Researcher: The target is a putative nucleotidyltransferase from Thermococcaceae, with this sequence: MNVEDKVVELAKEHFGKNLECVLLFGSRARRTARDDSDYDFLIITKKKVESPEFWKGVFLFETKTGFSIDVIVVDEGSLRPTNPLLWGVLTGYRVLYGEKEWKRLLSKLRRKIRELKPKLVEGASSWEIAQLI

The starting design is a minibinder of 91 residues: MSAEVERELERLVAEFSGASPRIRRLAREFADNLRAIVAEAEASGSTKFKLIPLRMGPDDYIFKFAIAPNDPELQVAAIRAFARKLRREAR

Computed backbone of the complex, before any changes:
């Protein structure tokens, strides 16, 4: 089982109906990765959650395979257009699970970005903002 | 805490001793948190995995590192996984 499938499996198992989507981002999503490149995932949930068993599962798979597996878990309410890490995700990603939910969330984020565009340009890299618009 | 794990924590802190103040703080905080988790588990007898957060941005995005409080080999593996992530952040 590859890293992408394993992370989706763990997310479904431990978040259940709270799980909205799983994205791969970073060099693996842009297909610029070296063999030793990290895997980078964004998992979005409906509500804030702590699941030690999810993190245990990721950690054990990381030790088994030798890959570095970086996961960010955020709830929908914590998705803010002002977060520079979110902008980095949006410059290159693949949806691994929850395409419908992700499209809804992305539409909301795009509206918020348009409403805040002048302030975001002043507070963030202009090239990152331009890539999202 | 096992001597092997303590040596690995000392190596972690030493590896980043010349890094930026942010990177040095992250290494020391991880080490302190792991020591506290192991000490608490030794006192309570708990075997439940615990989490050490690593704050990744100006907002609330946090990586979590799972710590096996009663398994020195997994503790060493966790330290090494954290070190790999911190090297990426220090570049």
């Amino acid at each position: 089982m590859n890293v992408e499938d394993k992370v989706v499996e763990l997310a479904k198992e431990h978040f259940g109906k709270n799980l909205e989507c799983v994205l791969l981002f970073g060099s693996r999503a842009r297909r610029t990765a070296r063999d030793d490149s990290d895997y980078d995932f964004l998992i979005i949930t409906k509500k804030k959650v702590e699941s030690p068993e999810f993190w245990k599962g990721v950690f054990l798979f990381e030790t088994k395979t030798g890959f570095s597996i970086d996961v960010i878990v955020v709830d929908e309410g914590s998705l803010r257009p002002t977060n520079p890490l979110l902008w980095g995700v949006l410059t290159g990603y693949r949806v691994l699970y929850g395409e419908k939910e992700w499209k809804r969330l992305l539409s909301k984020l795009r509206r918020k970005i348009r409403e805040l565009k002048p302030k975001l340009v002043e507070g963030a890299s202009s090239w990152e903002i331009a890539q999202l618009i | 805490m096992s001597a092997e794990v303590e040596r690995e924590l000392e190596r972690l802190v030493a590896e980043f001793s010349g890094a930026s103040p942010r990177i040095r703080r992250l290494a020391r905080e991880f080490a302190d948190n792991l020591r506290a988790i192991v000490a608490e588990a030794e006192a309570s007898g708990s075997t439940k995995f615990k989490l050490i957060p690593l704050r990744m941005g100006p907002d609330d995005y946090i990586f979590k590192f799972a710590i096996a409080p009663n398994d020195p080999e997994l503790q060493v593996a966790a330290i090494r996984a954290f070190a790999r992530k911190l090297r990426r952040e220090a570049r």

How does it sit on the target?

Modeller: The prediction cannot place it with any confidence. All the structures and outcomes here are computed rather than measured, so real binding may differ.

Researcher: What happens with leucine in place of the binder's Ala66, on its second strand?

Modeller: Predicted binding is weaker. Leucine adds hydrophobic bulk, but neither version has a dependable placement, so contacts cannot say why. The start remains our working design.

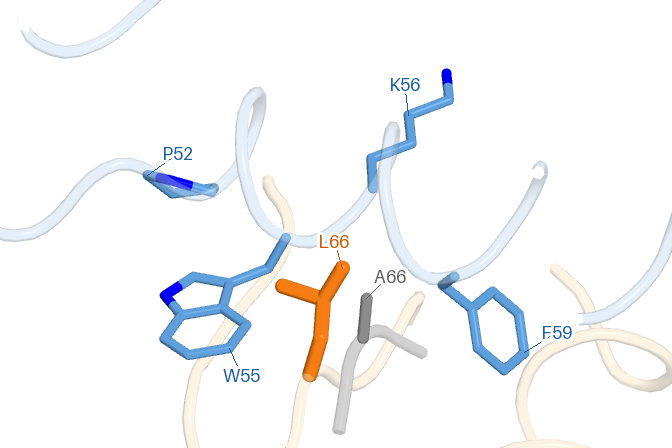
Leucine in place of Ala66 near target Trp55, Lys56 and Phe59, with the old side chain gray, the new one orange and target residues blue. Throughout, dashed lines are the polar contacts of just the one model drawn; some don't hold up in repeat predictions, and the text doesn't count them.

Researcher: And glutamate in place of Tyr61 with tyrosine in place of Lys64, on that same strand?

Modeller: This mutant comes out behind in the prediction and is dropped. The strand becomes more negative, but the binder's position stays uncertain, and neither mutation can be singled out.

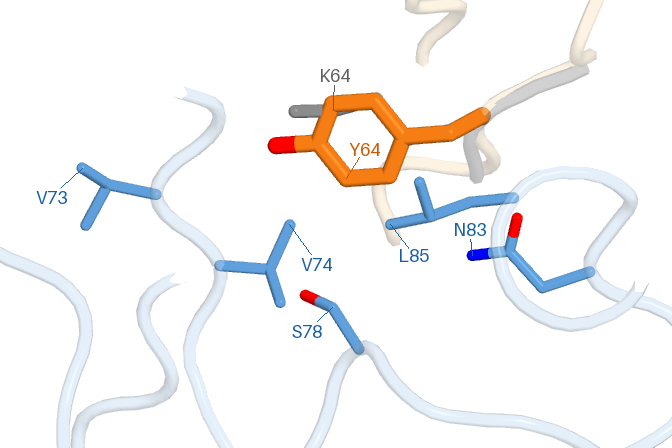
Tyrosine in place of Lys64 near target Val74, Asn83 and Leu85, with the old binder laid onto the new pose.

Researcher: What about arginine in place of Ala66?

Modeller: It weakens predicted binding, so alanine stays. A long, positive side chain replaces a methyl group, again without any reliable contacts to interpret.

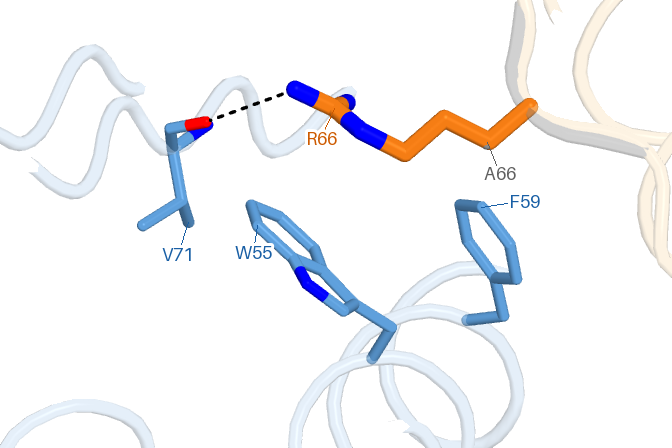
Arginine in place of Ala66 near target Trp55, Phe59 and Val71, with the old binder overlaid on the new pose.

Researcher: Suppose there is valine in place of Tyr61, plus tryptophan in place of Ala78 on the third helix?

Modeller: The prediction puts that pair behind the start. The strand loses an aromatic side chain and the helix gains one, but no clear interface emerges to explain the result.

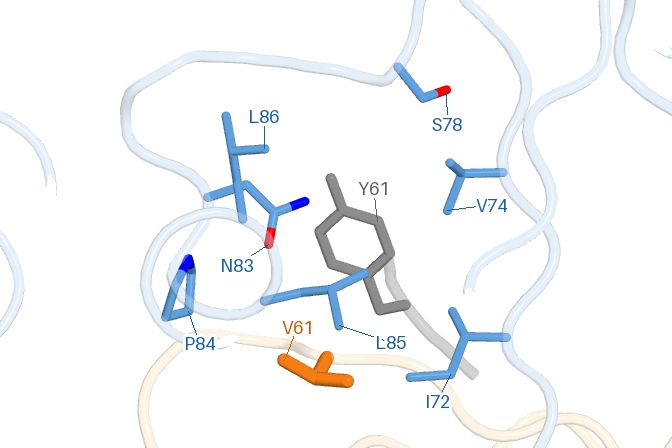
Valine in place of Tyr61, with target Ile72, Val74, Asn83 and Leu85.

Researcher: How does tryptophan in place of Phe49, in a binder loop, fare?

Modeller: Predicted binding is far stronger. The binder now takes a definite position, with Trp49 against the target's Lys56, Phe59 and Leu60. The larger ring system probably covers this mostly hydrophobic helical patch well enough to act as an anchor. This mutant becomes the working design.

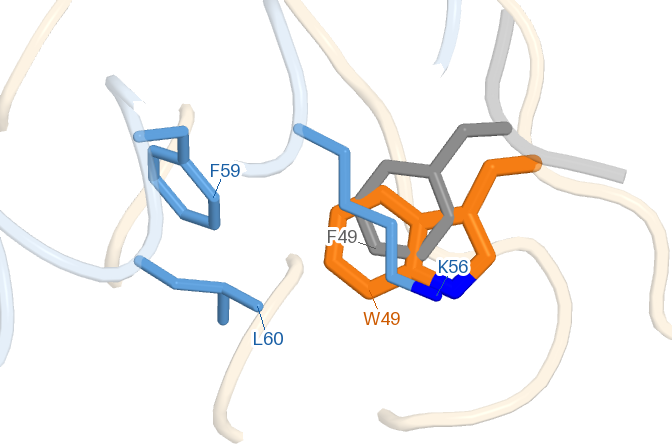
Tryptophan in place of Phe49, with target Lys56, Phe59 and Leu60.

Researcher: On that background, what does tyrosine in place of Lys64 do alone?

Modeller: Predicted binding is about the same, so the mutation is not adopted. Lysine forms a salt bridge with target Glu50 and rests on target Trp55, while tyrosine keeps only the packing. Aromatic contact may make up for the lost charge pair.

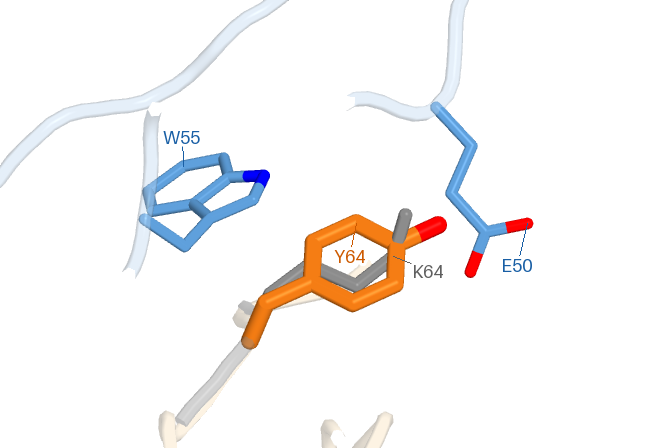
Tyrosine in place of Lys64, with target Glu50 and Trp55.

Researcher: What about phenylalanine in place of Leu74 and leucine in place of Ala77, both on the third helix?

Modeller: The mutant falls far behind in the prediction and is discarded. Both original residues lie against target Phe59, and with the replacements the binder loses its settled position. Crowding is plausible, though either mutation or both could be responsible.

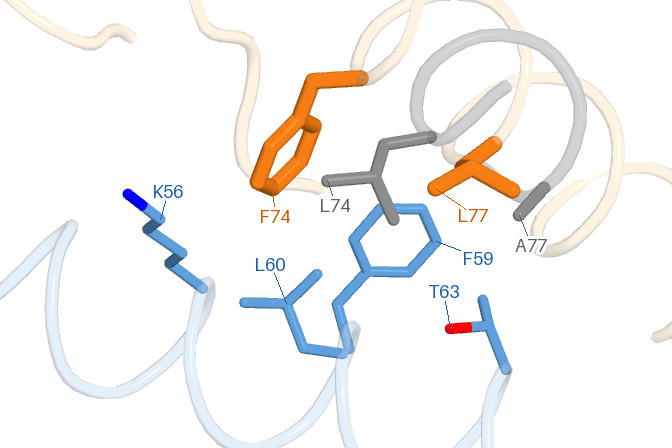
Phenylalanine in place of Leu74 and leucine in place of Ala77, with target Lys56, Phe59, Leu60 and Thr63.

Researcher: And valine in place of Ala66?

Modeller: Predicted binding is much weaker, and alanine is retained. Alanine touches target Trp55, whereas valine also reaches target Lys56 and Phe59. Added contact need not mean a better fit: the branched side chain may be too bulky where the binder's strand meets the target's helix.

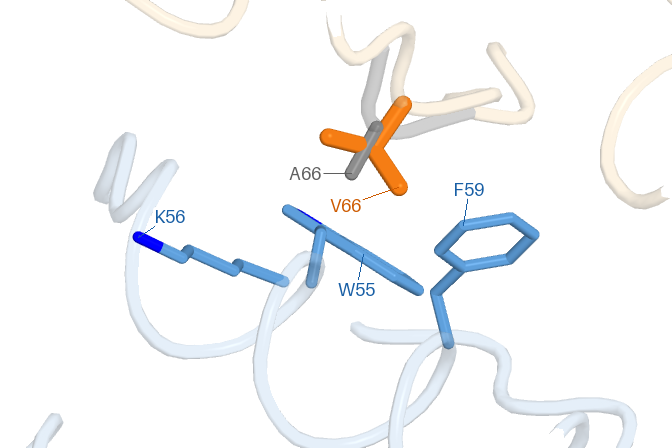
Valine in place of Ala66, with target Trp55, Lys56 and Phe59.

Researcher: What does arginine in place of Phe63 do on the second strand?

Modeller: It comes out ahead in the prediction and joins the working design. Phenylalanine leans on target Ile72, while arginine forms a salt bridge with target Asp70. The binder's Lys85 gives up its own bridge to that aspartate, so Arg63 may be the better placed partner.

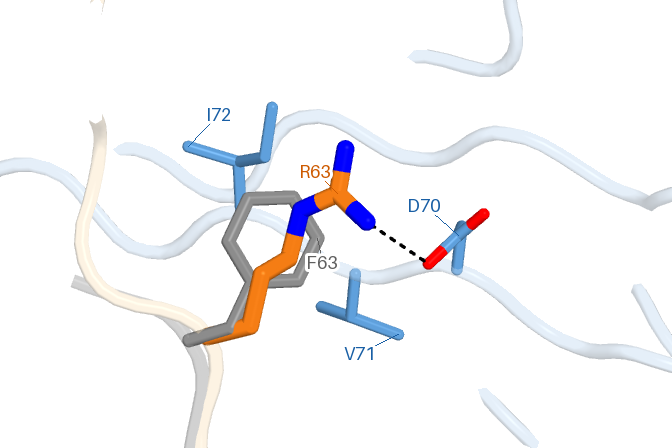
Arginine in place of Phe63, with target Asp70, Val71 and Ile72.

Researcher: How about alanine in place of Tyr61 together with tyrosine in place of Lys64?

Modeller: Predicted binding is stronger, and both are carried forward. Tyr61 contacts the target's Ile72, Val74, Asn83 and Leu85, with a hydrogen bond to Asn83, and alanine retains only Ile72. Tyr64 stays on target Trp55 without lysine's bridge to target Glu50. These losses don't explain the gain. Tyr64 alone is neutral on the earlier background, which hints at the alanine, but nothing isolates it here.

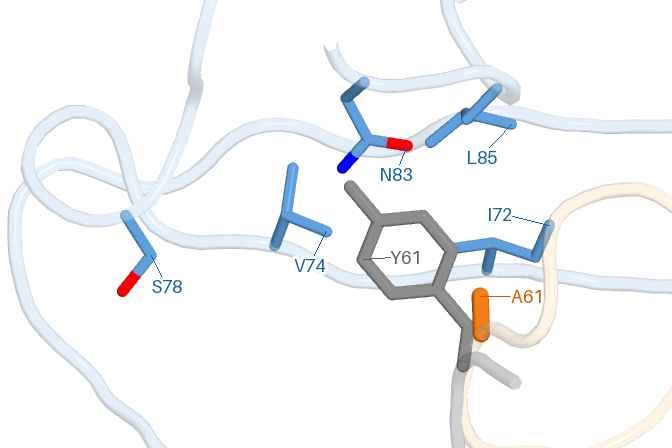
Alanine in place of Tyr61, with target Ile72, Val74, Asn83 and Leu85.

Researcher: What follows from glutamate in place of Ala14, on the first helix?

Modeller: The prediction is essentially level, and the working design stays as it is. Neither residue makes lasting contact with the target, which probably explains why the added charge matters so little.

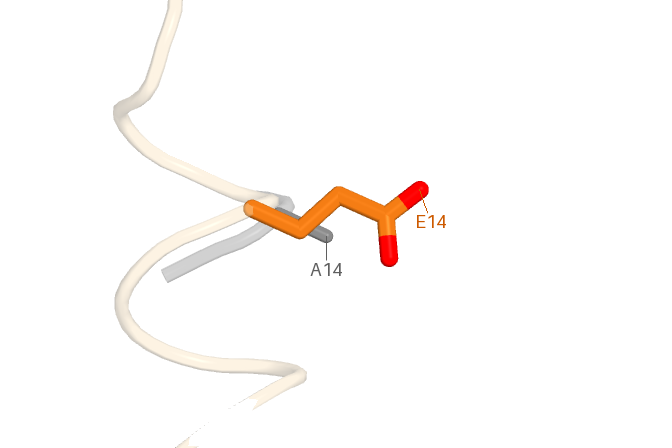
Glutamate in place of Ala14, with no target residue near enough to draw.

Researcher: And histidine in place of Leu74?

Modeller: Predicted binding is far weaker, so leucine stays. It nestles against target Phe59 and Leu60, whereas histidine only grazes target Leu60 and Thr63. The binder shifts, its Trp49 losing target Phe59 and its Leu51 trading target Pro52 and Trp55 for Lys56. A polar ring seems poorly suited to this hydrophobic spot.

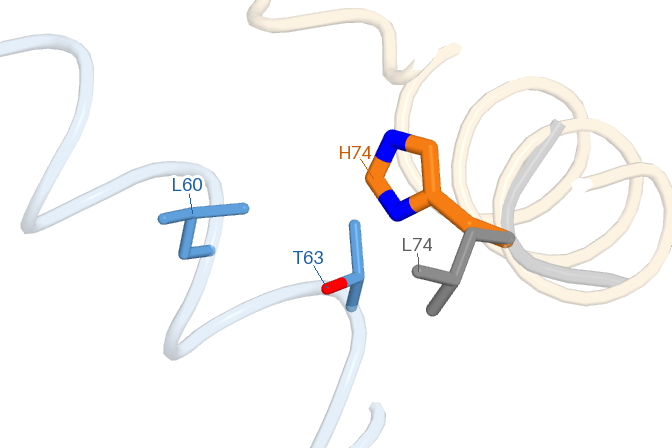
Histidine in place of Leu74 near target Leu60 and Thr63, with the old binder superimposed on the new pose.

Researcher: What about phenylalanine in place of Leu51 on the first strand, with aspartate in place of Lys85 on the third helix?

Modeller: That combination comes out behind in the prediction and is set aside. Like leucine, phenylalanine touches target Pro52, but it exchanges target Trp55 for Lys56. Aspartate loses lysine's salt bridge to target Glu62 and brings negative charge near target Asp70. The binder also moves, taking its Ala61 and Arg63 off target Ile72. Either mutation could contribute.

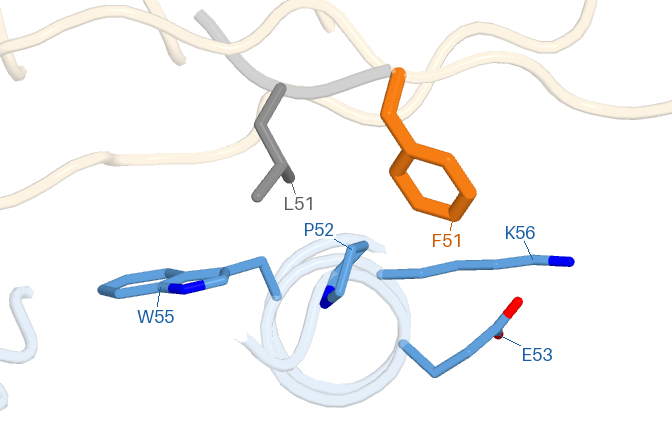
Phenylalanine in place of Leu51, with target Pro52, Glu53, Trp55 and Lys56.

Researcher: How does tyrosine in place of Trp49 compare?

Modeller: It leaves predicted binding much weaker, so tryptophan is kept. Tyrosine still meets target Lys56 and Leu60 but misses Phe59. The pose changes, and the binder's Leu51 leaves target Trp55. Since phenylalanine also does poorly here, tryptophan's breadth appears to matter beyond simply being aromatic.

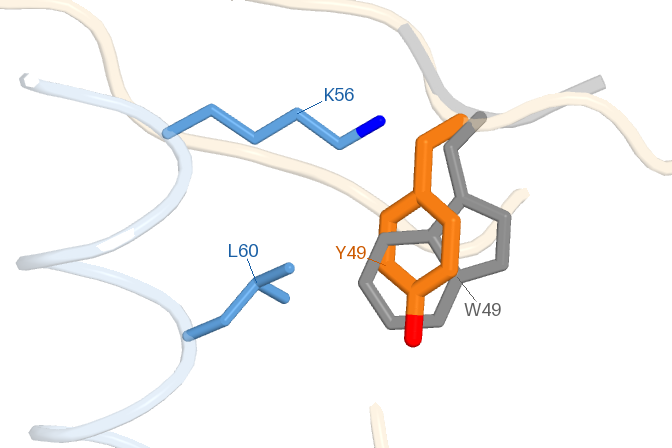
Tyrosine in place of Trp49 near target Lys56 and Leu60, with the old binder laid onto the new pose.

Researcher: What happens with arginine in place of Lys85?

Modeller: Predicted binding is practically unchanged, and lysine remains. Both bridge to target Glu62 and lie against target Asp70. Arginine adds a salt bridge to that aspartate, plus hydrogen bonds to the target's Ser68 and Ile69 backbone. Perhaps the positive charge they share already supplies most of the benefit.

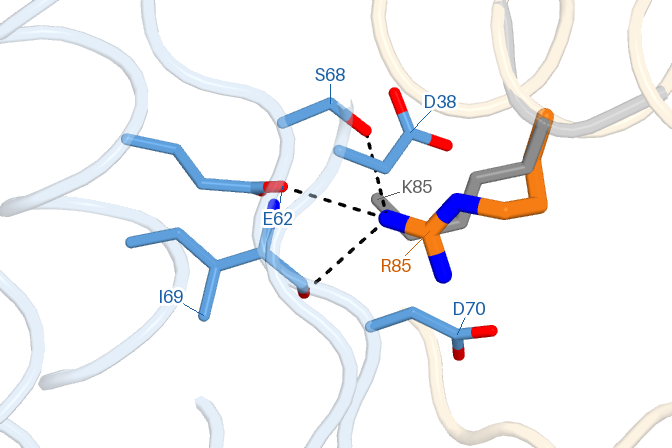
Arginine in place of Lys85, with target Glu62, Ser68, Ile69 and Asp70.

Researcher: And histidine in place of Lys85?

Modeller: The prediction places it behind the working design. Contact with target Asp70 persists, but the salt bridge to target Glu62 becomes a hydrogen bond. The binder's Arg84 pairs with that glutamate instead, abandoning the target's Asp38 and Asp36 backbone. Mostly uncharged, histidine probably complements this acidic patch less well.

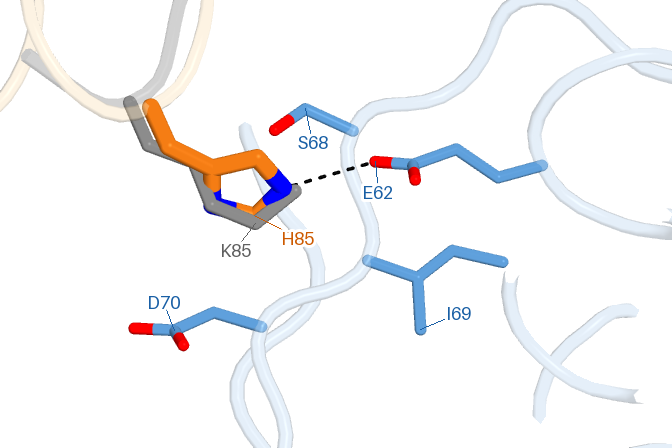
Histidine in place of Lys85, with target Glu62, Ser68, Ile69 and Asp70.

Researcher: What does glutamate in place of Lys85 give?

Modeller: Far weaker predicted binding, so it is not kept. Glutamate hydrogen bonds to target Ser68, but loses the bridge to target Glu62 and sits close to target Asp70. Repulsion between the carboxylates likely adds to the cost of the missing salt bridge.

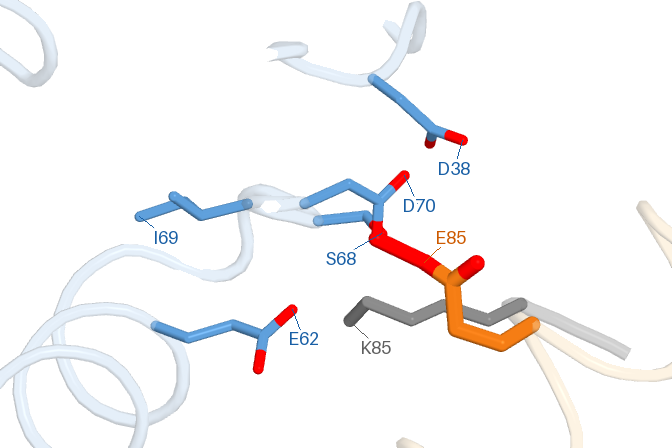
Glutamate in place of Lys85, with target Asp38, Glu62, Ser68 and Asp70.

Researcher: How about valine in place of Lys85?

Modeller: This mutant lands far behind in the prediction, and lysine stays. Valine cannot pair with target Glu62 and scarcely reaches target Asp70, while the binder's Ala61 and Arg63 lose target Ile72. Valine is neutral, which suggests that losing lysine's charge and reach is costly even without repulsion.

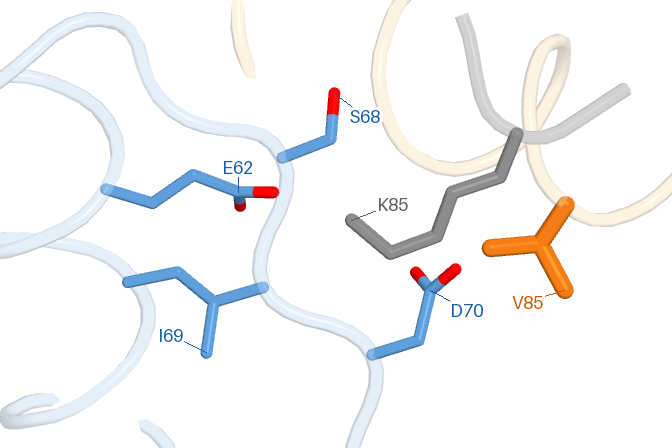
Valine in place of Lys85, with target Glu62, Ser68, Ile69 and Asp70.

Researcher: And leucine in place of Ala61 with phenylalanine in place of Leu74?

Modeller: Predicted binding is weaker, and neither is adopted. Leu61 touches target Leu85 rather than alanine's partner, Ile72, while Phe74 keeps leucine's contacts with target Phe59 and Leu60. Extra bulk may fit less well at either site, but the effects cannot be separated.

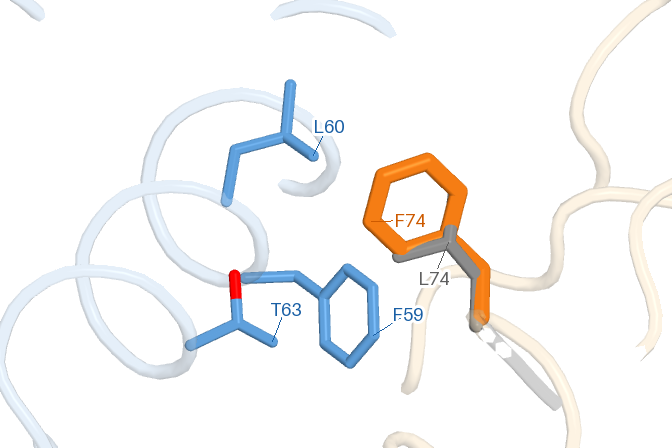
Phenylalanine in place of Leu74, with target Phe59, Leu60 and Thr63.

Researcher: Which design is best overall?

Modeller: The working design, with tryptophan in place of Phe49, alanine in place of Tyr61, arginine in place of Phe63 and tyrosine in place of Lys64. Its interface is confidently modelled, and its predicted binding is far stronger than the start's. Its sequence is: MSAEVERELERLVAEFSGASPRIRRLAREFADNLRAIVAEAEASGSTKWKLIPLRMGPDDAIRYFAIAPNDPELQVAAIRAFARKLRREAR

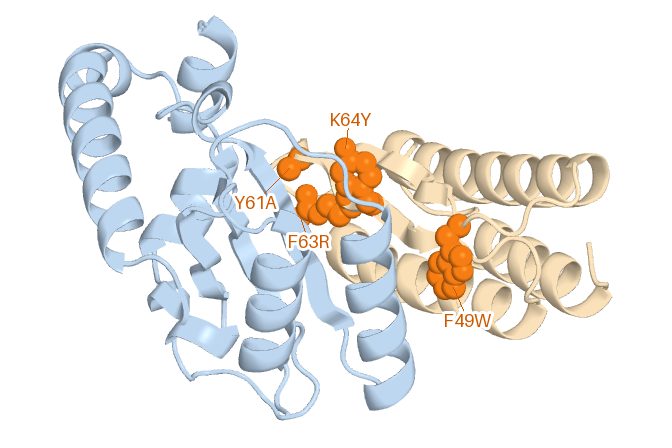
The whole final complex, with the target pale blue, the binder pale orange and side chains that differ from the start as orange spheres.

Researcher: So what does this target want from a binder?

Modeller: The predictions favor close hydrophobic packing on the target helix bearing Pro52, Trp55, Phe59 and Leu60. On the binder, that means tryptophan at 49, supported by Leu51, Tyr64 and Leu74, with small alanines at 66, 77 and 78. The evidence is clearest for 49, 66 and 74, where single mutations have large effects. Farther along, the binder's Ala61 meets target Ile72 and its Asp59 meets target Leu85.

They also favor long, positive side chains facing the target's acidic residues: arginine at binder position 63 for target Asp70, and lysine or arginine at 85 for target Glu62. The binder's Arg84 bridges to target Asp38, and its Arg88 to target Asp38, Asp40 and Asp70, though no mutant tests either.

In the binder, the predictions argue against a smaller ring at 49, added bulk at 66, histidine at 74, enlarging 74 together with 61 or 77, and a neutral or acidic side chain at 85.